# Reshaping a nanobody against Cas2

The target was the bacterial CRISPR-associated endoribonuclease Cas2.

Target sequence: MWVIAMFDLPTDTPKARKAYARFRKDLLEDGFTMMQYSVYSRHCASIENAEVHVKRMGAVVPAQGEVRFLTITDNQFGRIKVYVGKKRQPTTQSPSQLQLF

Starting nanobody, numbered sequentially along the chain: EVQLVESGGGVVQPGGSLRLSCAASGFTGAIINSYWYRQAAGIERELIARILGFGRTGYVDSVKGRFTISRDNSENTMYLQMNSLRAEDTGLYYCAKFIVFDDLDSDLIWGQGTLVTVSS

Backbone model:
């Protein structure tokens, strides 16, 4: 199973920017890795294990923030289609390239 | 270098409309959130409208129903449609964008401002 976390947090004040940075750090410490800006993923051994991580990260969402969690199978994750410009890219196993424009 | 350029300010009568634009250039990375602030004479700059990464918008009460923030992500451009303008809307309007440049490098970047004057 894979958990995809998609977050949308305010950054209009210094306090809000600190909370943004703290939430990103909390995701990384919980074993998520960045797929692209504001989109993080974590491999989980089971759907029950995925729910543990969803609950843990949901409990620390900053005030006025929104986070969406999507749990998918390994097969569904491997079938993610990636396009850059007008050219289709290979899927899976290159999440760091999704961070570069 | 990173540049935000506001445009669309001017002089308008009460009840009139203006559309402000804010274009971003000179960076690599992603615009996460975008904001409009305004500053009246003798007052600190105040947040008036925001658009977050997933498109959620927010407004201060004084502009709700009159102002609309929007964006065109293909051109890195944000807009503020201002309707039913009032004398108290007079001020310098700034755009700001929170940009993630690379890895953990991020900042709130400001434009230079565009002047809006509402007077008869």
């Amino acid at each position: 199973m894979w958990v995809i976390a998609m977050f949308d947090l305010p950054t209009d004040t210094p306090k809000a920017r600190k909370a943004y940075a703290r939430f990103r750090k909390d995701l990384l410490e919980d074993g998520f890795t960045m797929m692209q800006y504001s989109v993080y993923s974590r491999h989980c051994a089971s759907i029950e294990n995925a729910e543990v991580h969803v609950k843990r990260m949901g409990a620390v969402v900053p005030a006025q923030g929104e986070v969406r969690f999507l749990t998918i199978t390994d097969n569904q994750f491997g079938r993610i289609k990636v396009y850059v410009g007008k050219k289709r890219q290979p899927t899976t196993q290159s999440p760091s390239q999704l961070q570069l424009f | 270098e990173v540049q935000l350029v506001e445009s669309g300010g001017g002089v308008v009568q009460p009840g009139g409309s203006l559309r402000l634009s804010c274009a971003a250039s000179g960076f690599t990375g992603a615009i996460i959130n975008s904001y409009w602030y305004r500053q009246a004479a003798g007052i600190e700059r105040e947040l008036i409208a925001r658009i977050l990464g997933f498109g959620r918008t927010g407004y201060v009460d004084s502009v709700k129903g009159r102002f609309t923030i929007s964006r065109d992500n293909s051109e890195n451009t944000m807009y503020l449609q201002m309707n039913s303008l009032r004398a108290e809307d007079t001020g310098l309007y700034y755009c700001a964008k929170f940009i993630v440049f690379d890895d953990l490098d991020s900042d709130l970047i400001w434009g230079q401002g565009t002047l809006v004057t509402v007077s008869s």

Every structure and every change in binding described here was predicted, not measured.

## The CDR2 and CDR3 loops

The first candidate carried F54→H in CDR2, a swap predicted to strongly disfavor binding. In the starting design, our first reference, F54 lay against target M6, F7, D8 and R68, and its backbone hydrogen-bonded to D8. With histidine, no reliable complex emerged. The smaller, more polar ring was probably a poor match for this partly nonpolar patch.

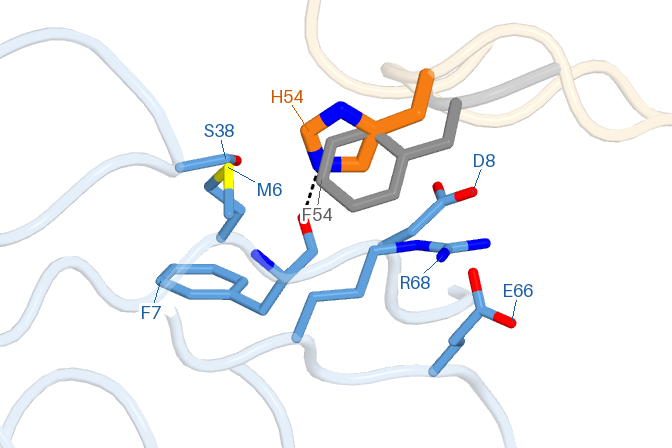
F54→H, with the old side chain in gray, the new one in orange, and target M6, F7, D8 and R68 among the residues in blue. Each close-up shows one of several predicted models, with close polar atoms joined by dashes; the description keeps to bonds found in a majority of the models.

In the model, D102→E in CDR3 left the nanobody better at binding. The aspartate had no lasting partner, whereas E102 made a backbone hydrogen bond to target Y37, and binder L104 gained contact with target M34. Since the charge was unchanged, the extra length may have let the loop settle differently. This became the reference.

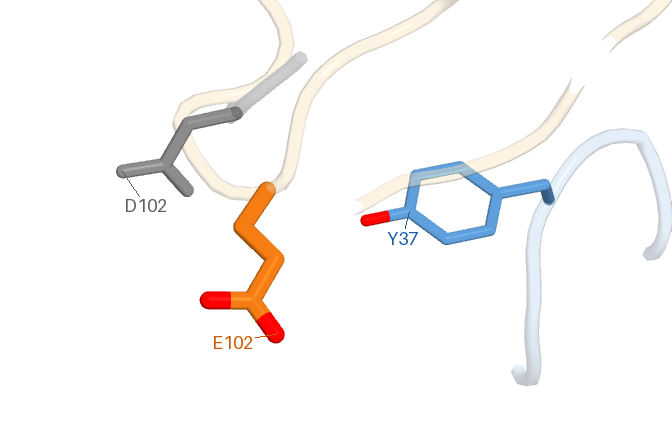
D102→E beside target Y37.

Next came A30→G with L52→M, and the prediction was reduced binding. Leucine had only grazed target D8 and P10, while methionine packed along D8, L9 and P10. However, glycine gave up most of alanine's contact with target Y37, and binder R56 lost its hydrogen bond to the target's D8 backbone. The pair was set aside.

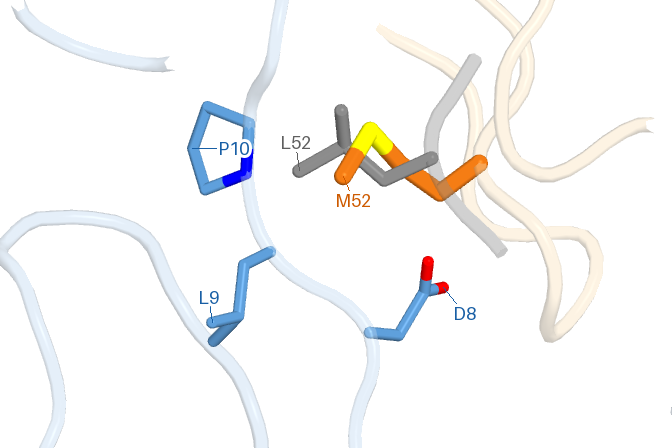
L52→M beside target D8, L9 and P10.

With N33→F, F54→R, V100→F and L108→W, the complex was expected to be far less stable. The original residues had hydrogen-bonded to target L9 and T11 and packed around target F7, Y20 and R17; the candidate could not be placed reliably. Crowding and lost hydrogen bonds were both plausible causes, but no single swap could be blamed.

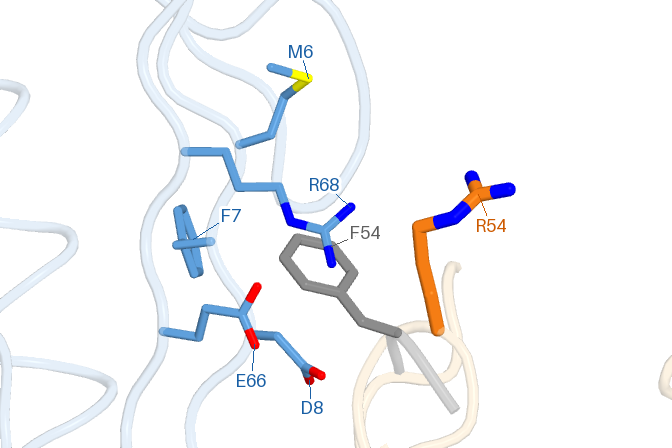
F54→R near target M6, F7, D8, E66 and R68, with the candidate overlaid on the earlier pose.

Together, G53→L and S106→Y were predicted to favor binding. Leucine kept glycine's backbone hydrogen bond to target D8. Where serine had made no lasting contact, tyrosine rested on R17, K18 and A21 of a target helix. Binder I32 also reached target Y20, and binder Y35 and R50 added contacts with target D12. These gains apparently outweighed a few losses, including binder L104's contact with target M34. Both swaps entered the reference.

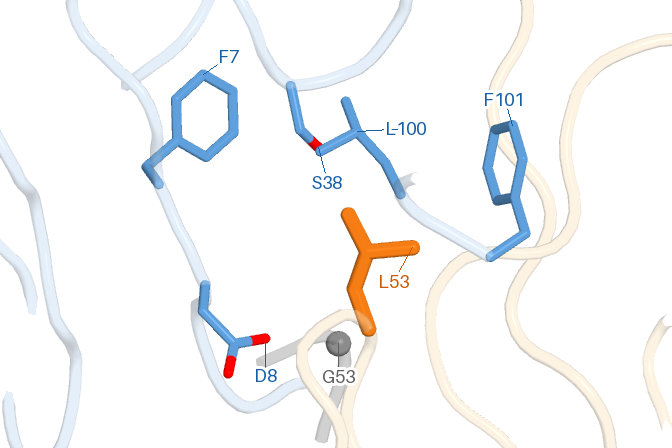
G53→L near target F7, D8 and S38.

## CDR1 and its neighbors

N33→T appeared to leave the modelled nanobody much worse at binding. Asparagine had hydrogen-bonded to target T11 and the backbone of L9; the shorter threonine kept only the T11 bond. The pose shifted, and binder Y35 gained a bond to target R17 but lost its hold on D12. Even a swap between small polar residues could disturb a neighboring network.

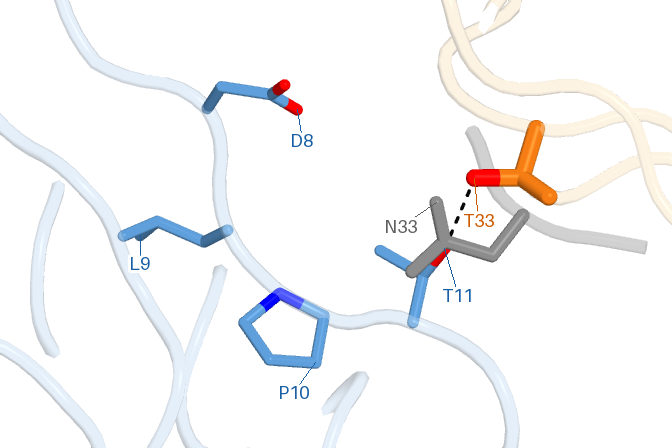
N33→T beside target D8, L9, P10 and T11.

For A30→E, F54→K, F98→Y and F101→V, the prediction was sharply reduced binding. In the reference, A30 touched target Y37, F54 covered target M6 to D8, F98 met target T11, R17 and Y20, and F101's backbone bonded to target R24. The candidate had no dependable pose. Replacing three phenylalanines may have cost too much nonpolar packing.

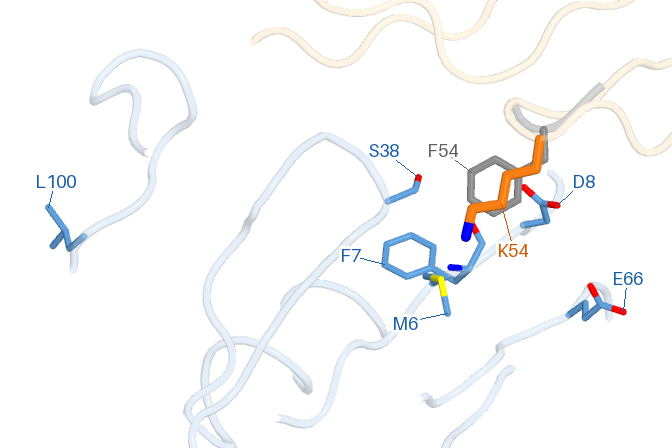
F54→K near target M6, F7, D8 and E66.

With A30→G alone, the complex was expected to be about as stable as before. Removing the methyl group left only a glancing contact with target Y37, suggesting that this packing contributed little. The reference kept alanine.

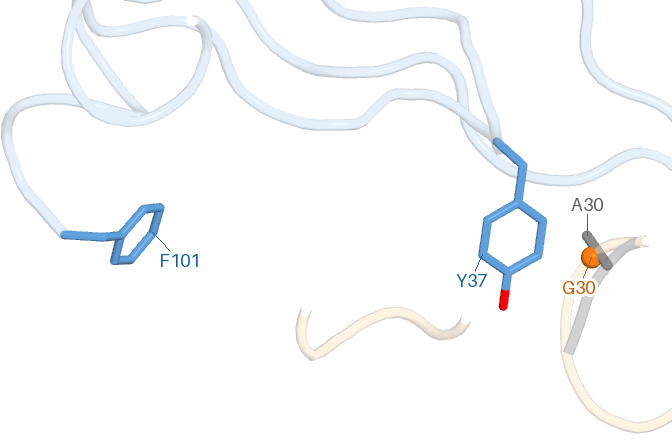
A30→G beside target Y37.

The combination of A30→G, N33→T, L52→M and G55→E favored binding in the prediction, and all four swaps were carried forward. Methionine added target L9 to leucine's contacts with D8 and P10. Binder L53 now packed against target D8, and binder F54 against target E66 and R68, although binder L108 slipped from target R17. G30 only brushed target Y37, T33 lacked asparagine's hydrogen bonds, and E55 found no regular partner.

Closer CDR2 packing may explain the gain, but no swap earned individual credit. Notice that N33→T had fared badly alone; in this company, binder Y35 kept its hold on target D12.

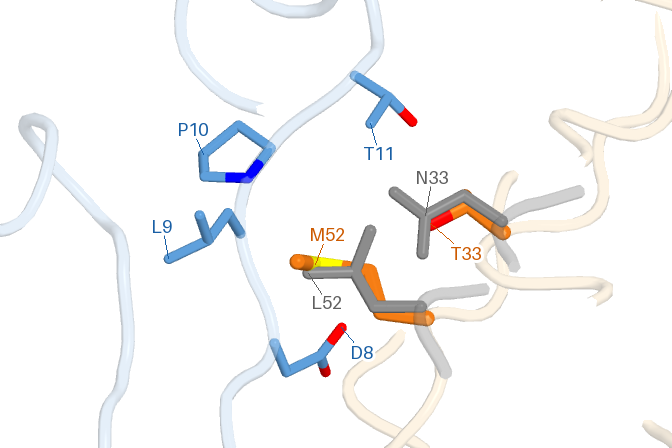
L52→M and N33→T beside target D8, L9, P10 and T11.

## Around target D8 and Y20

In the model, M52→N with V100→Q made the nanobody worse at binding. Asparagine traded methionine's packing along target D8 to P10 for a hydrogen bond to D8. Glutamine bonded to target R24 but lost valine's contact with target Y20. The pose moved, and binder Y35 let go of target D12. The new polar contacts apparently did not repay those losses.

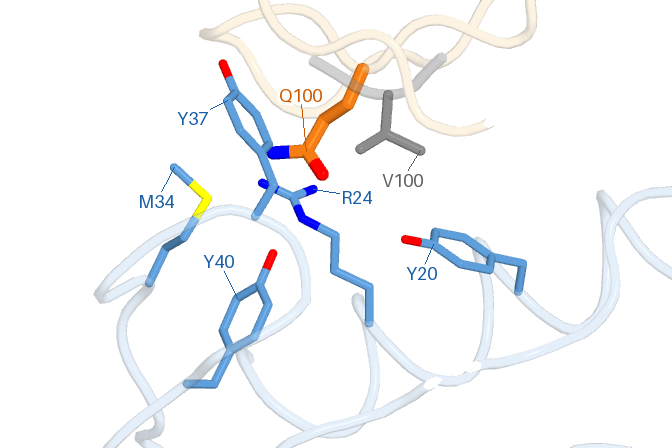
V100→Q near target Y20, R24 and Y37.

Another candidate combined M52→N, F54→H, F98→V and L108→Y, and predicted binding fell steeply. M52 and F54 had covered target M6 through P10, and F98 had met target T11, R17 and Y20, while L108 scarcely reached R17. No trustworthy pose remained to inspect. F54→H had been damaging alone, so it could have been enough here.

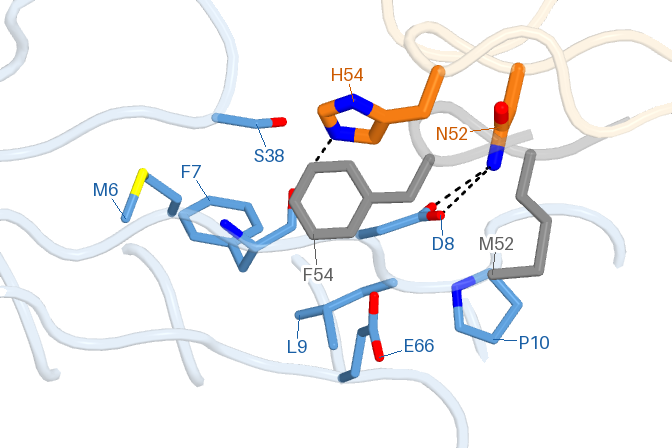
F54→H and M52→N along target M6 through P10.

## The target helix and nearby strands

With Y106→E, the complex was expected to be much less stable. Tyrosine had packed against target R17 and A21, which glutamate hardly reached. An acid near arginine might look attractive, but no salt bridge appeared. This part of the helix seemed to reward broad packing more than opposite charge.

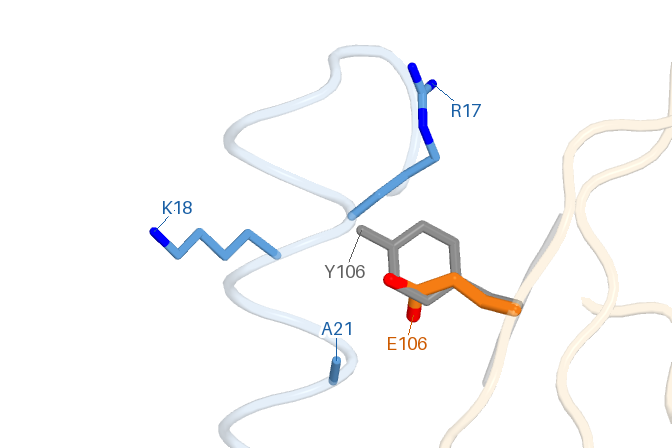
Y106→E beside target R17, K18 and A21.

Taken together, G30→A, M52→L, E102→D and Y106→E were predicted to strongly disfavor binding. The reference had placed M52 on target D8 to P10, E102 on target M34 and Y37, and Y106 on the helix, with G30 just skimming target Y37. The candidate found no convincing pose. Because Y106→E was so costly alone, this said little about the three reversions.

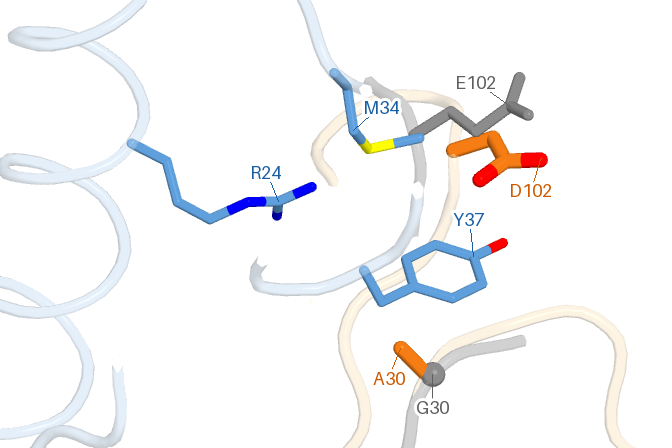
E102→D and G30→A near target R24, M34 and Y37, with the candidate overlaid on the earlier pose.

Y106→M appeared to leave the modelled nanobody worse at binding. Methionine kept tyrosine's contact with target A21 but exchanged R17 for Y20. As the pose shifted, binder L104 gained contacts, while binder L47, F98 and V100 lost packing on target D12, Y20 and R24, respectively. A flexible nonpolar chain seemed only a partial substitute for the ring.

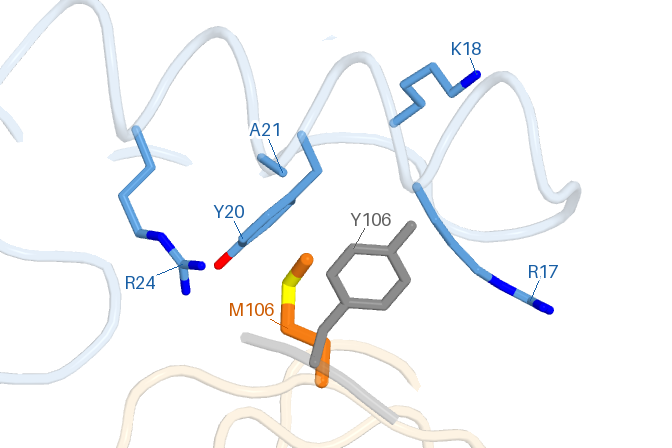
Y106→M near target R17, Y20 and A21.

For F54→K alone, the prediction was greatly reduced binding. Phenylalanine had contacted target M6, F7, D8, E66 and R68; lysine held none of them, despite the two acids. Binder Y35 also lost its hydrogen bonds to target D12. As with histidine, the result suggested a need for a large nonpolar surface here.

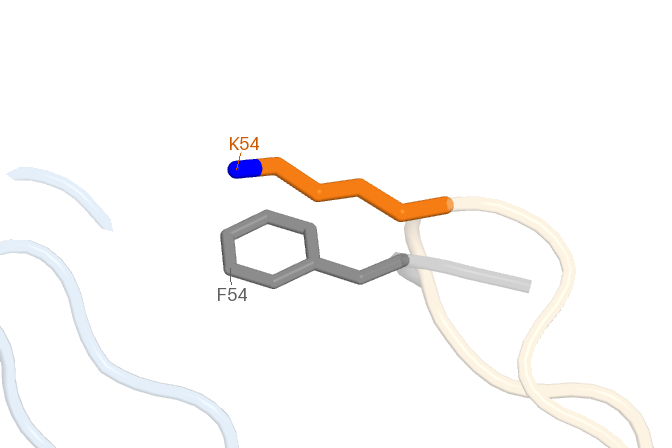
F54→K, with the old binder overlaid on the new pose and no target residue close enough to draw.

With L104→W and Y106→E, the complex was expected to be far less stable. Tryptophan touched the same target residues as leucine: R24, K25 and L28. Glutamate lost tyrosine's helix contacts, binder F101 lost its backbone bond to target R24, and binder E102 left target M34. The larger residue at 104 did not rescue Y106→E, though its own effect remained unknown.

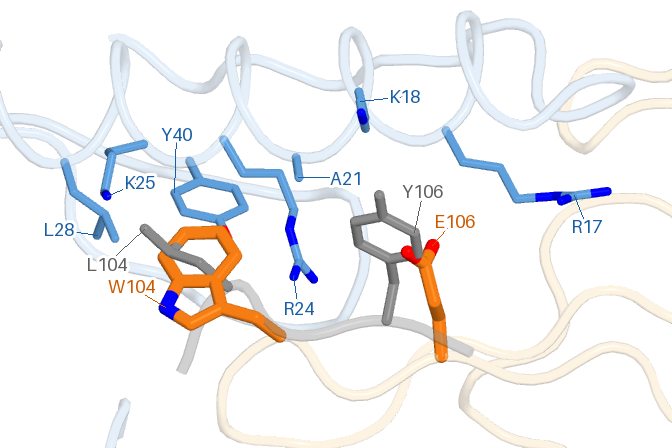
L104→W and Y106→E along target R17, A21, R24, K25 and L28.

Pairing M52→L with E102→D was predicted to disfavor binding heavily. Leucine retained target D8 but lost L9 and P10. Aspartate hydrogen-bonded to target Y37 in place of glutamate's packing on M34 and Y37, and binder Y35 again lost target D12. Shorter reach may have mattered at either position or both.

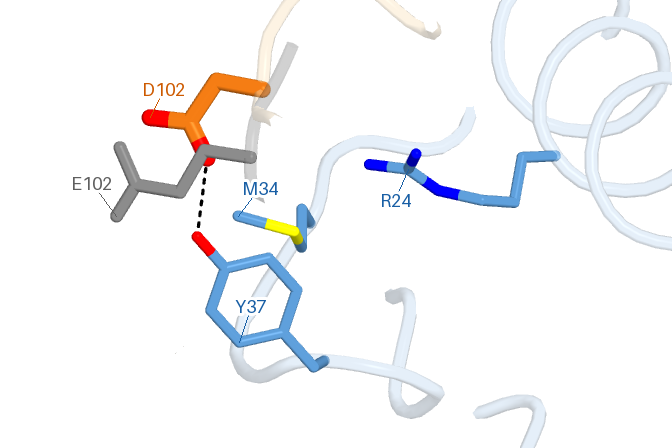
E102→D near target R24, M34 and Y37.

## The interface as a whole

The best design carried A30→G, N33→T, L52→M, G53→L, G55→E, D102→E and S106→Y. It was predicted to bind far better than the starting nanobody, with moderate confidence in its modelled interface.

Its sequence: EVQLVESGGGVVQPGGSLRLSCAASGFTGGIITSYWYRQAAGIERELIARIMLFERTGYVDSVKGRFTISRDNSENTMYLQMNSLRAEDTGLYYCAKFIVFEDLDYDLIWGQGTLVTVSS

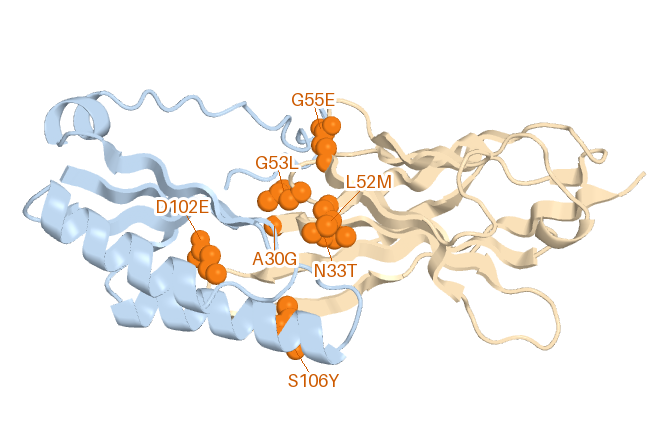
The whole final complex, with the target in pale blue, the binder in pale orange, and side chains that differ from the start as orange spheres.

The predictions most clearly favored two aromatic anchors on the binder: phenylalanine at 54 against the target strands around M6 to D8, and tyrosine at 106 against target R17 and A21. They also preferred glutamate to aspartate at 102, beside target M34 and Y37. Nonpolar binder residues M52, F98, V100 and L104 supplied further packing, though none was tested alone.

The favored polar contacts centered on the target's acids. Binder R50 formed a salt bridge with target D12, and binder R56 with target D8 and E66. Binder Y35 hydrogen-bonded to target T11 and D12, and candidates that lost its D12 bonds consistently had weaker predicted binding.

The predictions argued against trading the aromatic anchors for charged or more polar side chains, even beside an opposite charge, and against giving up packing merely to add a hydrogen bond. They also argued against shortening N33 in isolation: threonine there was favored only as part of a combination that brought closer CDR2 packing.